# Mutations in a nanobody modelled against a phage gp6-like head-tail connector protein

The target was the phage gp6-like head-tail connector protein: MIALELAKLHARIDGDEEDTLLQLLLDGAVEHCRAYLNCPLYADEQEQVAGEAAGDTEGVVLNKDIQTAILLTFSWRYAHREDTAERPLAADRLLDKYRKRPGV

The starting nanobody, numbered sequentially along its chain, was: EVQLVESGGGLVQPGRSLTLSCAASGFISSTDVMGWYRQAPGKQRELVALINLEISDDADSVKGRFTISRDNAKNSIYLQMNSLRPEDTALYYCAKIEESYRGGPYSRYIYWGQGTQVTVSS

Here is the predicted structure of the unmutated complex.
């Protein structure tokens, strides 16, 4: 979804010692944002077409706003690794216009 | 296997601008991670900028002066270099980053271009 090297550059993380752990953190950030969106999240339009043909609900294709929200979530969780509290409000603001809500 | 060909290097005076281009052969999707690295004489190769989809960032050493961009129709990326300084003199490499992490240890492989020389001097 998002390359770890770009996430590390965004968060100004040096070195490679933690890369496997950081990739798990990035995967968690992606899933957290997908859960907030409450719909499938596709990397590109080809993936969307395949997923929807296979019976997924209508979803959203990754865009700059969603990428930024994932990066903010990743950076925040990296800084607060012992803390499972709320994610930053800025990430939620970026996701809100793409979010699928019950009853709509 | 992808092949990357850089162009646009040259000799420029300090304070001027230069645009580097990188044309890729082979498949490059809009979601692929592409970037620019540089190597100055006697130094190790360093990251300059990365782009993935429309999200990009640049290294602190060039912060605010260089902009990476992508043209998917031309299968190309660019580096706009503004306010050039003598310390920007280097061989500039285009790169594609391939990452592997499917539930296993993270690893990466970088496909390199052959480089284009940028020289900033009076």
């Amino acid at each position: 979804m998002i390359a770890l090297e770009l996430a590390k550059l965004h968060a100004r993380i040096d070195g490679d010692e933690e890369d496997t752990l950081l990739q798990l953190l990035l995967d968690g950030a992606v899933e957290h944002c997908r859960a907030y969106l409450n719909c499938p999240l596709y990397a590109d339009e080809q993936e969307q077409v395949a997923g929807e043909a296979a019976g997924d609900t209508e979803g959203v294709v990754l865009n700059k706003d969603i990428q930024t929200a994932i990066l903010l979530t990743f950076s925040w969780r990296y800084a607060h690794r012992e803390d499972t509290a709320e994610r930053p409000l800025a990430a939620d603001r970026l996701l809100d216009k793409y979010r699928k809500r019950p009853g709509v | 296997e992808v092949q990357l060909v850089e162009s646009g290097g040259g000799l420029v005076q300090p304070g001027r601008s230069l645009t580097l281009s990188c044309a890729a052969s082979g498949f490059i999707s809009s979601t692929d991670v592409m970037g620019w690295y540089r190597q100055a004489p006697g130094k190790q190769r360093e990251l300059v900028a990365l782009i993935n989809l429309e999200i990009s960032d640049d290294a602190d050493s060039v912060k605010g002066r260089f902009t990476i961009s992508r043209d998917n129709a031309k299968n190309s990326i660019y580096l706009q270099m503004n306010s050039l300084r003598p310390e920007d003199t280097a061989l500039y490499y285009c790169a594609k980053i391939e990452e592997s992490y499917r539930g296993g240890p993270y690893s990466r492989y970088i496909y390199w271009g052959q480089g284009t020389q940028v020289t900033v001097s009076s």

All structures and binding effects described here were computed and would have to be confirmed by experiment.

## p.Leu50Val/p.Asn52Leu/p.Tyr101Phe

The calculation strongly disfavored p.Leu50Val/p.Asn52Leu/p.Tyr101Phe relative to the starting design, which remained the template, the best design so far. No reliable complex was predicted. In the template, Leu50 rested on target Glu5, Leu6 and Leu9, Asn52 hydrogen-bonded to the backbone of target Ala3, and Tyr101 lay against target Gln23. A leucine side chain could not have kept that hydrogen bond, although any of the mutations may have contributed.

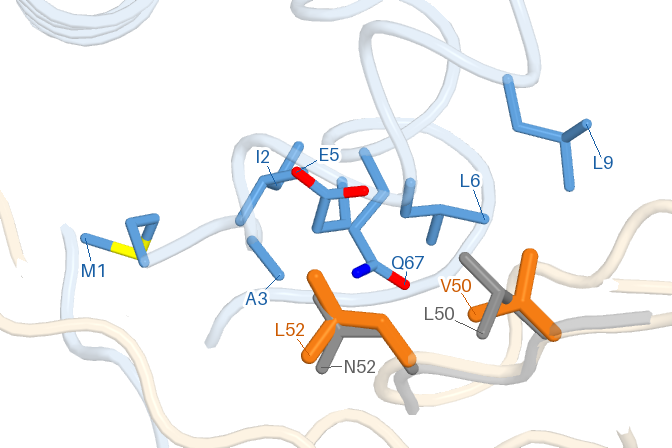
The p.Asn52Leu/p.Leu50Val mutations are overlaid on the template pose near target Ala3, Glu5, Leu6, Leu9 and Gln67, with old side chains gray, new ones orange and target residues blue. The close-ups each come from a single predicted structure, whose polar contacts are dashed; the text goes by what most predictions agree on, which may be fewer bonds.

## p.Asn52Gln

The p.Asn52Gln mutation was favored by the calculation and entered the template. One methylene longer than asparagine, this CDR2 glutamine kept the hydrogen bond to the backbone of target Ala3, added another to that of Met1 and touched Ile2. Contacts with target Leu6 and Gln67 were absent from this model. The extra reach probably let the amide engage more of the target's N-terminal backbone.

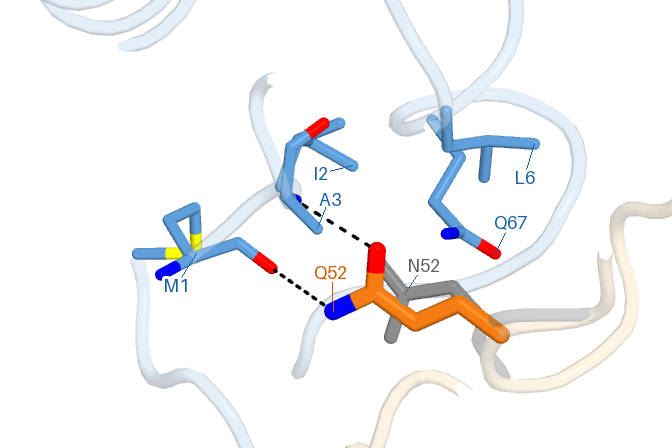
The p.Asn52Gln mutation is shown beside target Met1, Ile2, Ala3, Leu6 and Gln67.

## p.Leu50Phe/p.Glu99Leu/p.Tyr106Asn

The p.Leu50Phe/p.Glu99Leu/p.Tyr106Asn variant was heavily disfavored and could not be placed reliably on the target. In the template's CDR3, Glu99 hydrogen-bonded to the backbone of target Leu4 and Glu5, while Tyr106 covered target Leu4, Asp19 and Gln23. Removal of the carboxylate, loss of the ring and added bulk at binder position 50 were all plausible causes.

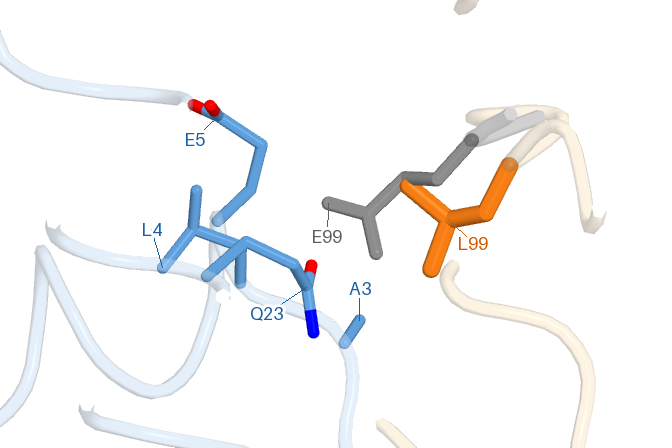
The p.Glu99Leu mutation is overlaid on the template pose near target Ala3, Leu4, Glu5 and Gln23.

## p.Asp58Gly/p.Glu99Lys/p.Tyr101Ile

The calculation disfavored p.Asp58Gly/p.Glu99Lys/p.Tyr101Ile by a wide margin and gave no dependable complex. Binder Glu99 had met the start of a target helix, where exposed backbone NH groups suit a carboxylate far better than a lysine. Glycine may also have loosened the binder backbone that bonded to target Arg12, while isoleucine replaced the ring beside target Gln23.

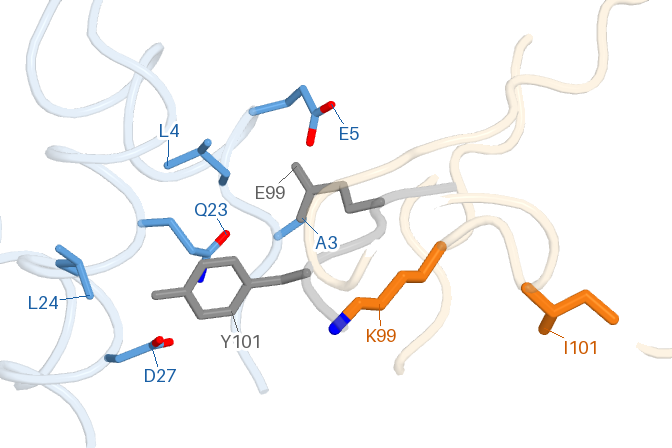
The p.Glu99Lys/p.Tyr101Ile mutations are shown with target Ala3, Leu4, Glu5, Gln23, Leu24 and Asp27.

## p.Val33Met/p.Tyr106Lys

The pair p.Val33Met/p.Tyr106Lys was strongly disfavored, and its position on the target was uncertain. In the template, Val33 of CDR1 touched target Ala3, and Tyr106 offered a broad face to target Leu4, Asp19 and Gln23. A flexible, charged lysine may have replaced that ring poorly, though its effect was not separated from that of methionine.

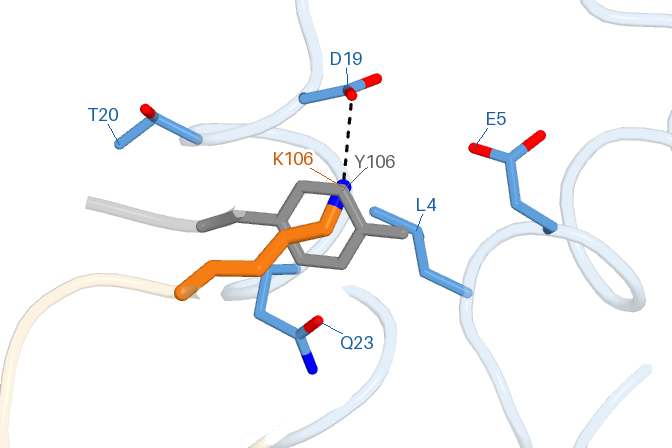
The p.Tyr106Lys mutation is shown among target Leu4, Glu5, Asp19, Thr20 and Gln23.

## p.Glu54Asp

The calculation was essentially indifferent to p.Glu54Asp, so the template kept Glu54. Both acidic side chains lay against target Lys64 without forming a salt bridge. Shortening the residue preserved its charge and its only contact, which probably explained the neutral result.

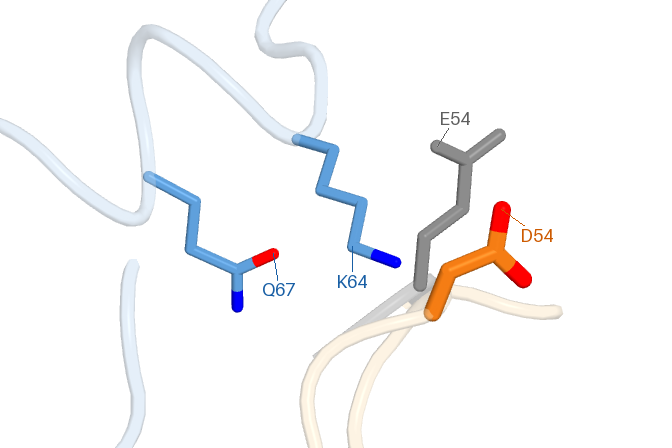
The p.Glu54Asp mutation is shown beside target Lys64 and Gln67.

## p.Val33Leu/p.Asp58Tyr

The calculation favored p.Val33Leu/p.Asp58Tyr, and both mutations were carried forward. Binder Leu33 retained the contact with target Ala3 and extended to Glu5, against which binder Ile97 no longer packed. Binder Tyr58 bonded to target Arg12 through its backbone, just as the aspartate had. Leucine's longer reach was the visible change, but neither mutation was tested alone.

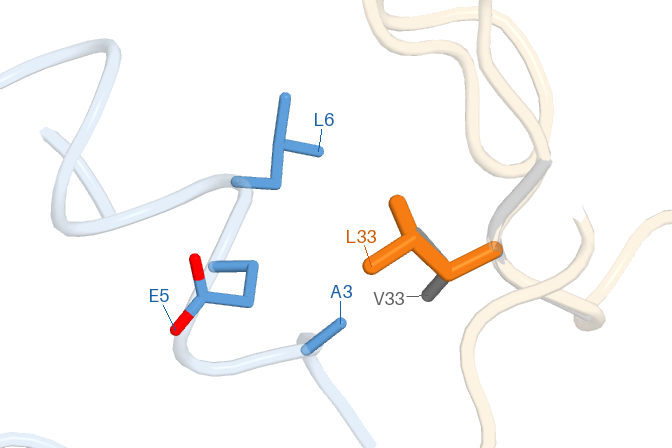
The p.Val33Leu mutation is shown with target Ala3, Glu5 and Leu6.

## p.Gln52Leu

On its own, p.Gln52Leu was strongly disfavored. Leucine still touched target Ile2 and Ala3 and added Leu6, but the template's hydrogen bonds to target Ala3 and Gln67 disappeared, and binder Leu33 lost contact with target Glu5. Because the two side chains are similar in size, the result suggested that nonpolar packing could not substitute for hydrogen bonding here.

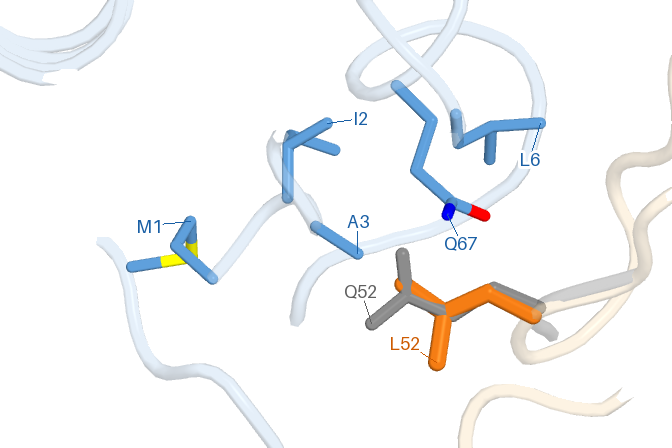
The p.Gln52Leu mutation is shown among target Met1, Ile2, Ala3, Leu6 and Gln67.

## p.Glu54Trp/p.Ile55Val/p.Arg108Lys

The p.Glu54Trp/p.Ile55Val/p.Arg108Lys variant was favored and became the template. Whereas binder Glu54 had touched only target Lys64, tryptophan spread across Leu62, Asn63, Lys64 and Gln67, with its backbone bonded to the last. Binder Val55 exchanged target Lys64 for Leu71, and binder Lys108 kept salt bridges to target Glu5 and Asp16 but not Asp19. Elsewhere in the binder, Gln52 recovered a bond to target Met1 that the preceding template lacked, and Leu53 left target Leu62. The broad indole surface was a plausible source of the gain, although it was not isolated.

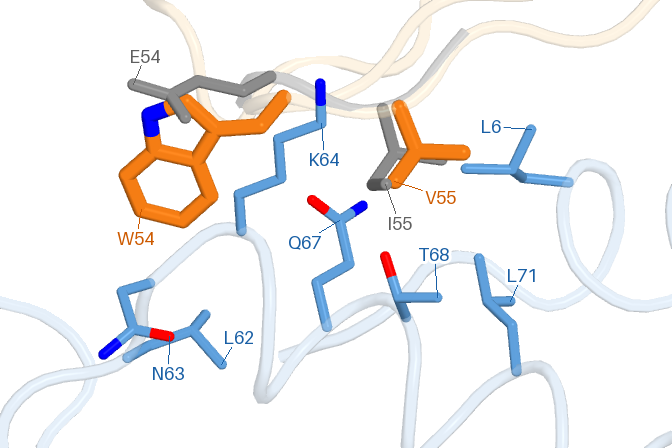
The p.Ile55Val/p.Glu54Trp mutations are shown with target Leu6, Leu62, Asn63, Lys64, Gln67 and Leu71.

## p.Trp54Tyr/p.Asp57Tyr/p.Pro105Ala

Relative to this template, p.Trp54Tyr/p.Asp57Tyr/p.Pro105Ala was disfavored. The smaller ring of binder Tyr54 no longer packed against target Leu62 or Gln67, and target Arg12 lost both its salt bridge to binder position 57 and its bond to the Tyr58 backbone. Binder position 105 only grazed target Thr20 with either residue, so the CDR2 changes seemed the likelier cause.

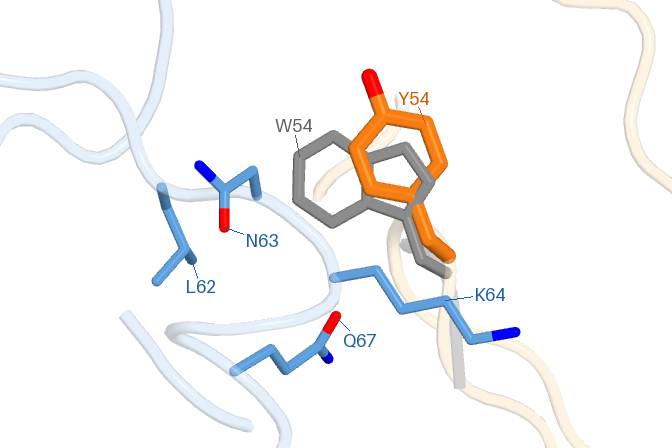
The p.Trp54Tyr mutation is shown beside target Leu62, Asn63, Lys64 and Gln67.

## p.Gln52Ser/p.Pro105Ser

The calculation heavily disfavored p.Gln52Ser/p.Pro105Ser. Binder Ser52 made none of glutamine's bonds to the target backbone, and its neighbours Leu53 and Trp54 each lost an interaction with target Gln67. Binder Ser105, like proline, merely brushed target Thr20. Polarity alone therefore appeared insufficient at binder position 52, where serine was probably too short.

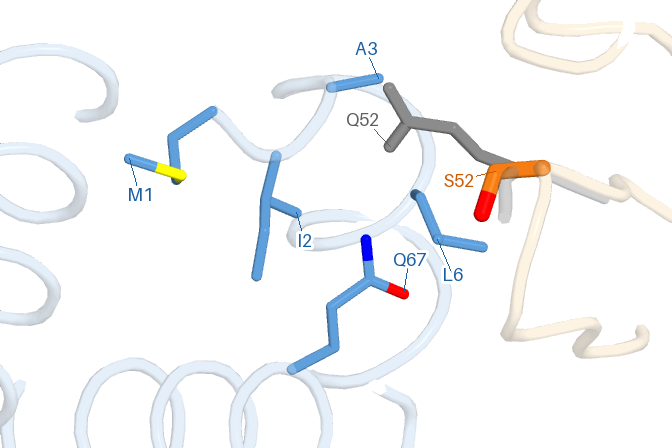
The p.Gln52Ser mutation is shown with target Met1, Ile2, Ala3, Leu6 and Gln67.

## p.Leu50Ile/p.Leu53His

The combination p.Leu50Ile/p.Leu53His was disfavored by a large margin. Binder Ile50 kept target Leu6 and Leu9 but lost Glu5, whereas binder His53 gained target Leu62 and a hydrogen bond to the Met1 backbone. These contacts did not explain so large a penalty. An awkward fit of the β-branched isoleucine or partial burial of histidine may have contributed.

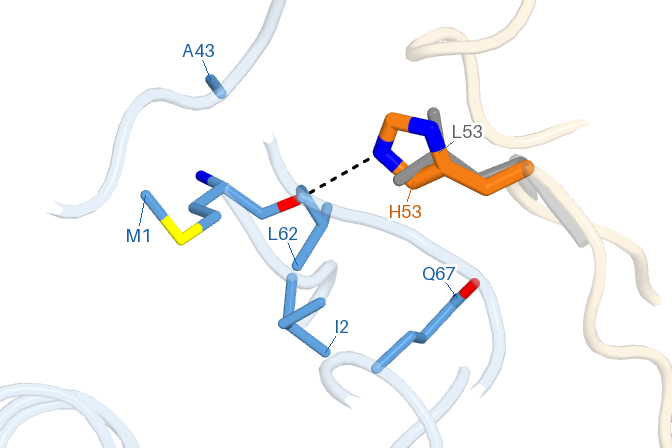
The p.Leu53His mutation is shown among target Met1, Ile2, Ala43, Leu62 and Gln67.

## p.Leu50Trp

The single mutation p.Leu50Trp was strongly disfavored by the calculation. Tryptophan touched target Glu5 and Leu6 but, despite its size, lost Leu9. This face of the target helix apparently required a close match in shape, which leucine supplied better than a large, rigid ring.

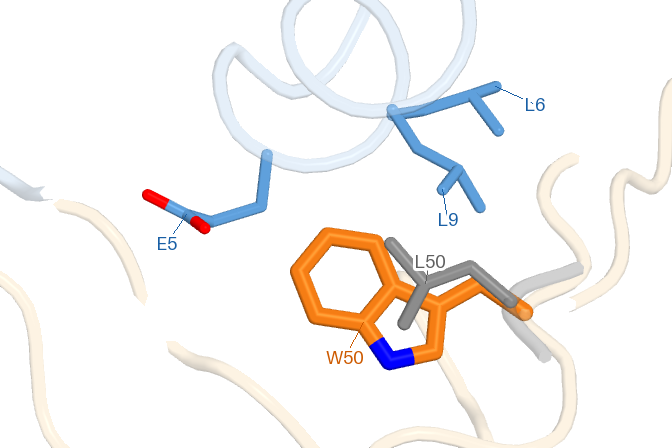
The p.Leu50Trp mutation is shown beside target Glu5, Leu6 and Leu9.

## p.Asp57Phe/p.Ala59Phe

The calculation sharply disfavored p.Asp57Phe/p.Ala59Phe. Binder Phe57 stayed against target Leu9 but could not form the salt bridge to Arg12, and binder Phe59 found no lasting partner. Elsewhere in the binder, Leu50 lost target Glu5 and Leu6, and Tyr58 lost its bond to target Arg12. The added rings seemed to unsettle neighbouring contacts while offering little in return.

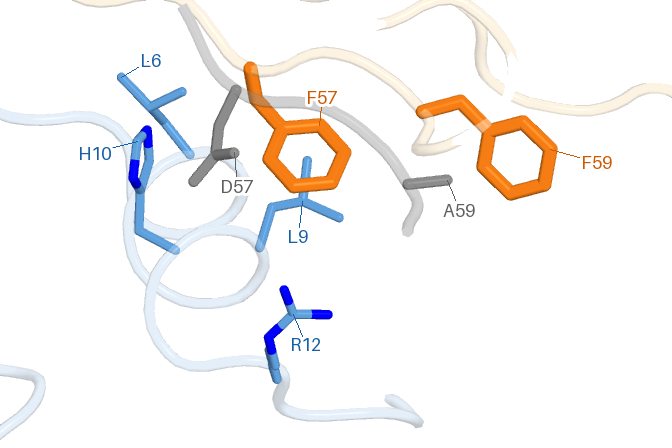
The p.Asp57Phe/p.Ala59Phe mutations are shown with target Leu6, Leu9, His10 and Arg12.

## p.Asp57Gln/p.Tyr58Leu/p.Tyr106Met

The p.Asp57Gln/p.Tyr58Leu/p.Tyr106Met variant was disfavored. Binder Gln57 gained contacts with target Leu6 and His10, but neither it nor the adjacent Leu58 bonded to target Arg12. Binder Met106 retained target Leu4, Asp19 and its backbone bond to Thr20, while giving up packing against Thr20 and Gln23. The new contacts apparently did not offset the lost charge pair and aromatic surface.

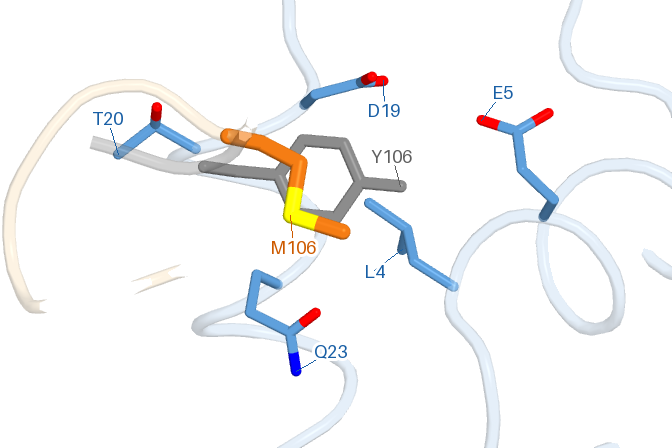
The p.Tyr106Met mutation is shown among target Leu4, Glu5, Asp19, Thr20 and Gln23.

## p.Ile97Asn/p.Lys108Asn

Together, p.Ile97Asn/p.Lys108Asn were strongly disfavored. Neither asparagine maintained contact with the target. Binder Ile97 had been marginal, but Lys108 had paired with target Glu5 and Asp16, making the loss of positive charge a likely cause. Binder Tyr101 and Tyr106 also parted from target Gln23 and Thr20, respectively, suggesting a wider shift in CDR3.

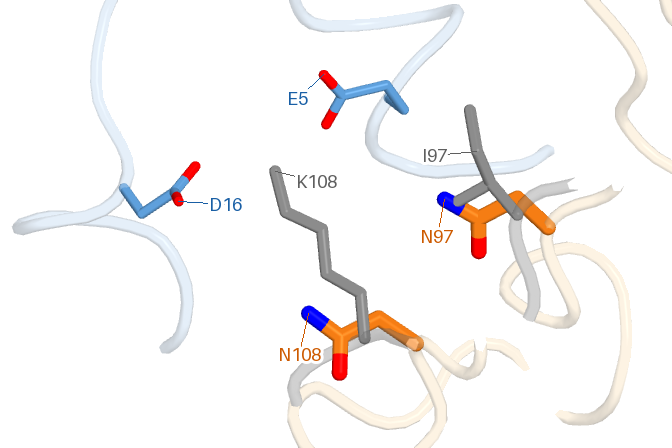
The p.Lys108Asn/p.Ile97Asn mutations are shown beside target Glu5 and Asp16.

## p.Leu50Gly/p.Asp57His

The calculation greatly disfavored p.Leu50Gly/p.Asp57His. Lacking a side chain, binder Gly50 scarcely reached target Leu6 and Leu9. Binder His57 touched both, along with target His10 and Leu71, but formed no salt bridge to Arg12. Hydrogen bonds from binder Gln52 to target Met1 and from binder Trp54 to target Gln67 also vanished. A packing gap may have compounded these polar losses.

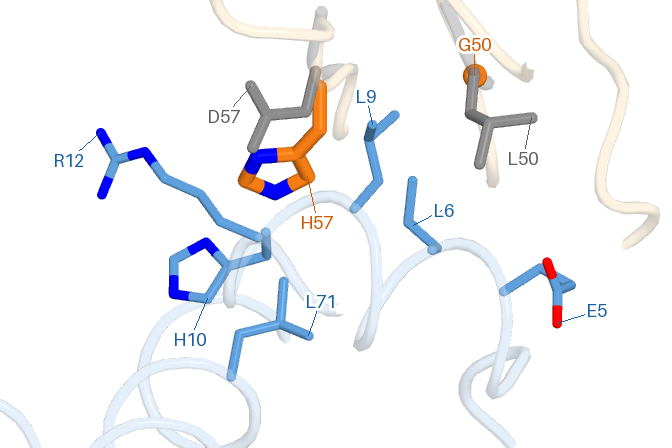
The p.Asp57His/p.Leu50Gly mutations are shown with target Glu5, Leu6, Leu9, His10, Arg12 and Leu71.

## p.Leu33Trp/p.Glu99Met

The p.Leu33Trp/p.Glu99Met variant was heavily disfavored and yielded no trustworthy binding geometry. Tryptophan may have crowded the space that binder Leu33 filled beside target Ala3 and Glu5, and methionine could not be expected to reproduce glutamate's bonds to the target backbone. As before, binder Glu99 was not changed alone, so its importance remained an inference.

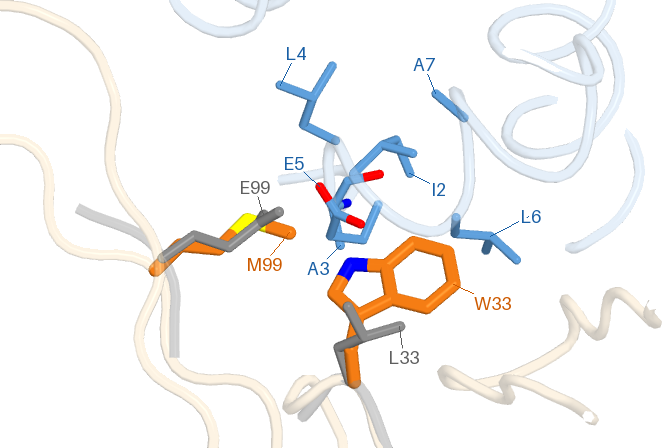
The p.Glu99Met/p.Leu33Trp mutations are overlaid on the template pose near target Ile2 through Ala7.

## p.Leu33Val/p.Trp54Gln

The calculation disfavored p.Leu33Val/p.Trp54Gln. Binder Val33 reached only target Ala3, and binder Ile97 resumed packing against target Glu5. Binder Gln54 kept its backbone bond to target Gln67 but packed against Lys64 alone. Both smaller side chains covered less of the target, consistent with a benefit from leucine, tryptophan or both.

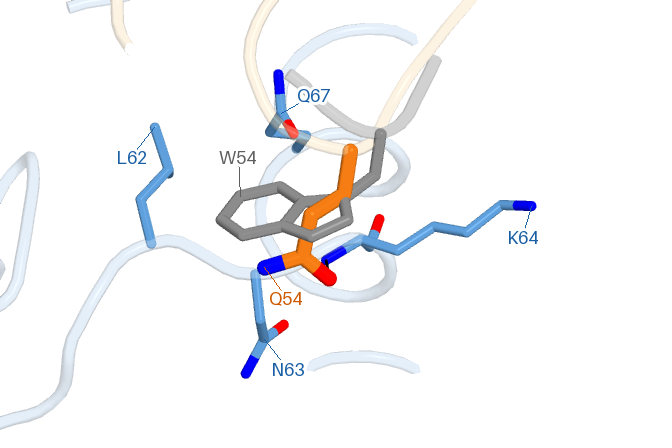
The p.Trp54Gln mutation is shown beside target Leu62, Asn63, Lys64 and Gln67.

## The resulting design and the target's preferences

The best design carried p.Val33Leu/p.Asn52Gln/p.Glu54Trp/p.Ile55Val/p.Asp58Tyr/p.Arg108Lys. It was strongly favored over the starting nanobody, and its interface was predicted with confidence.

Its sequence was: EVQLVESGGGLVQPGRSLTLSCAASGFISSTDLMGWYRQAPGKQRELVALIQLWVSDYADSVKGRFTISRDNAKNSIYLQMNSLRPEDTALYYCAKIEESYRGGPYSKYIYWGQGTQVTVSS

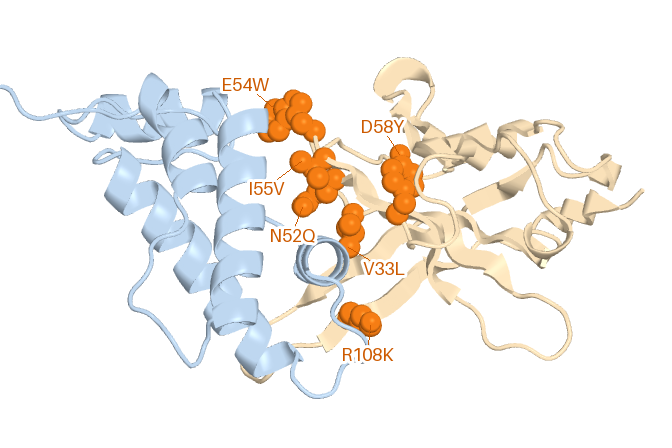
The whole final complex is shown with the target pale blue, the binder pale orange and the side chains that differ from the start as orange spheres.

The predictions favored a binder that offered hydrogen-bonding partners to the target's N-terminal backbone. The clearest evidence came from binder position 52, where glutamine outperformed both asparagine and leucine in single mutations. Binder Glu99 appeared to play a related role at the start of the target's first helix.

The preferred size of nonpolar side chains depended on location. In the binder, the predictions favored leucine at position 50 against target Leu6 and Leu9, leucine at 33 beside target Ala3, and broad aromatic rings at 54 and 106, with tryptophan over target Leu62 to Gln67 and tyrosine near target Leu4 and Gln23. They also favored complementary charges, with binder Asp57 facing target Arg12 and a basic residue at binder position 108 facing target Glu5 and Asp16.

The binder changes to avoid, according to the predictions, were reshaping Leu50, shortening Gln52 or removing its amide, replacing the ring of Tyr106, and removing the charges at positions 57, 99 and 108. Apart from the single mutations at positions 50 and 52, these preferences rested on combined mutations and were correspondingly less certain.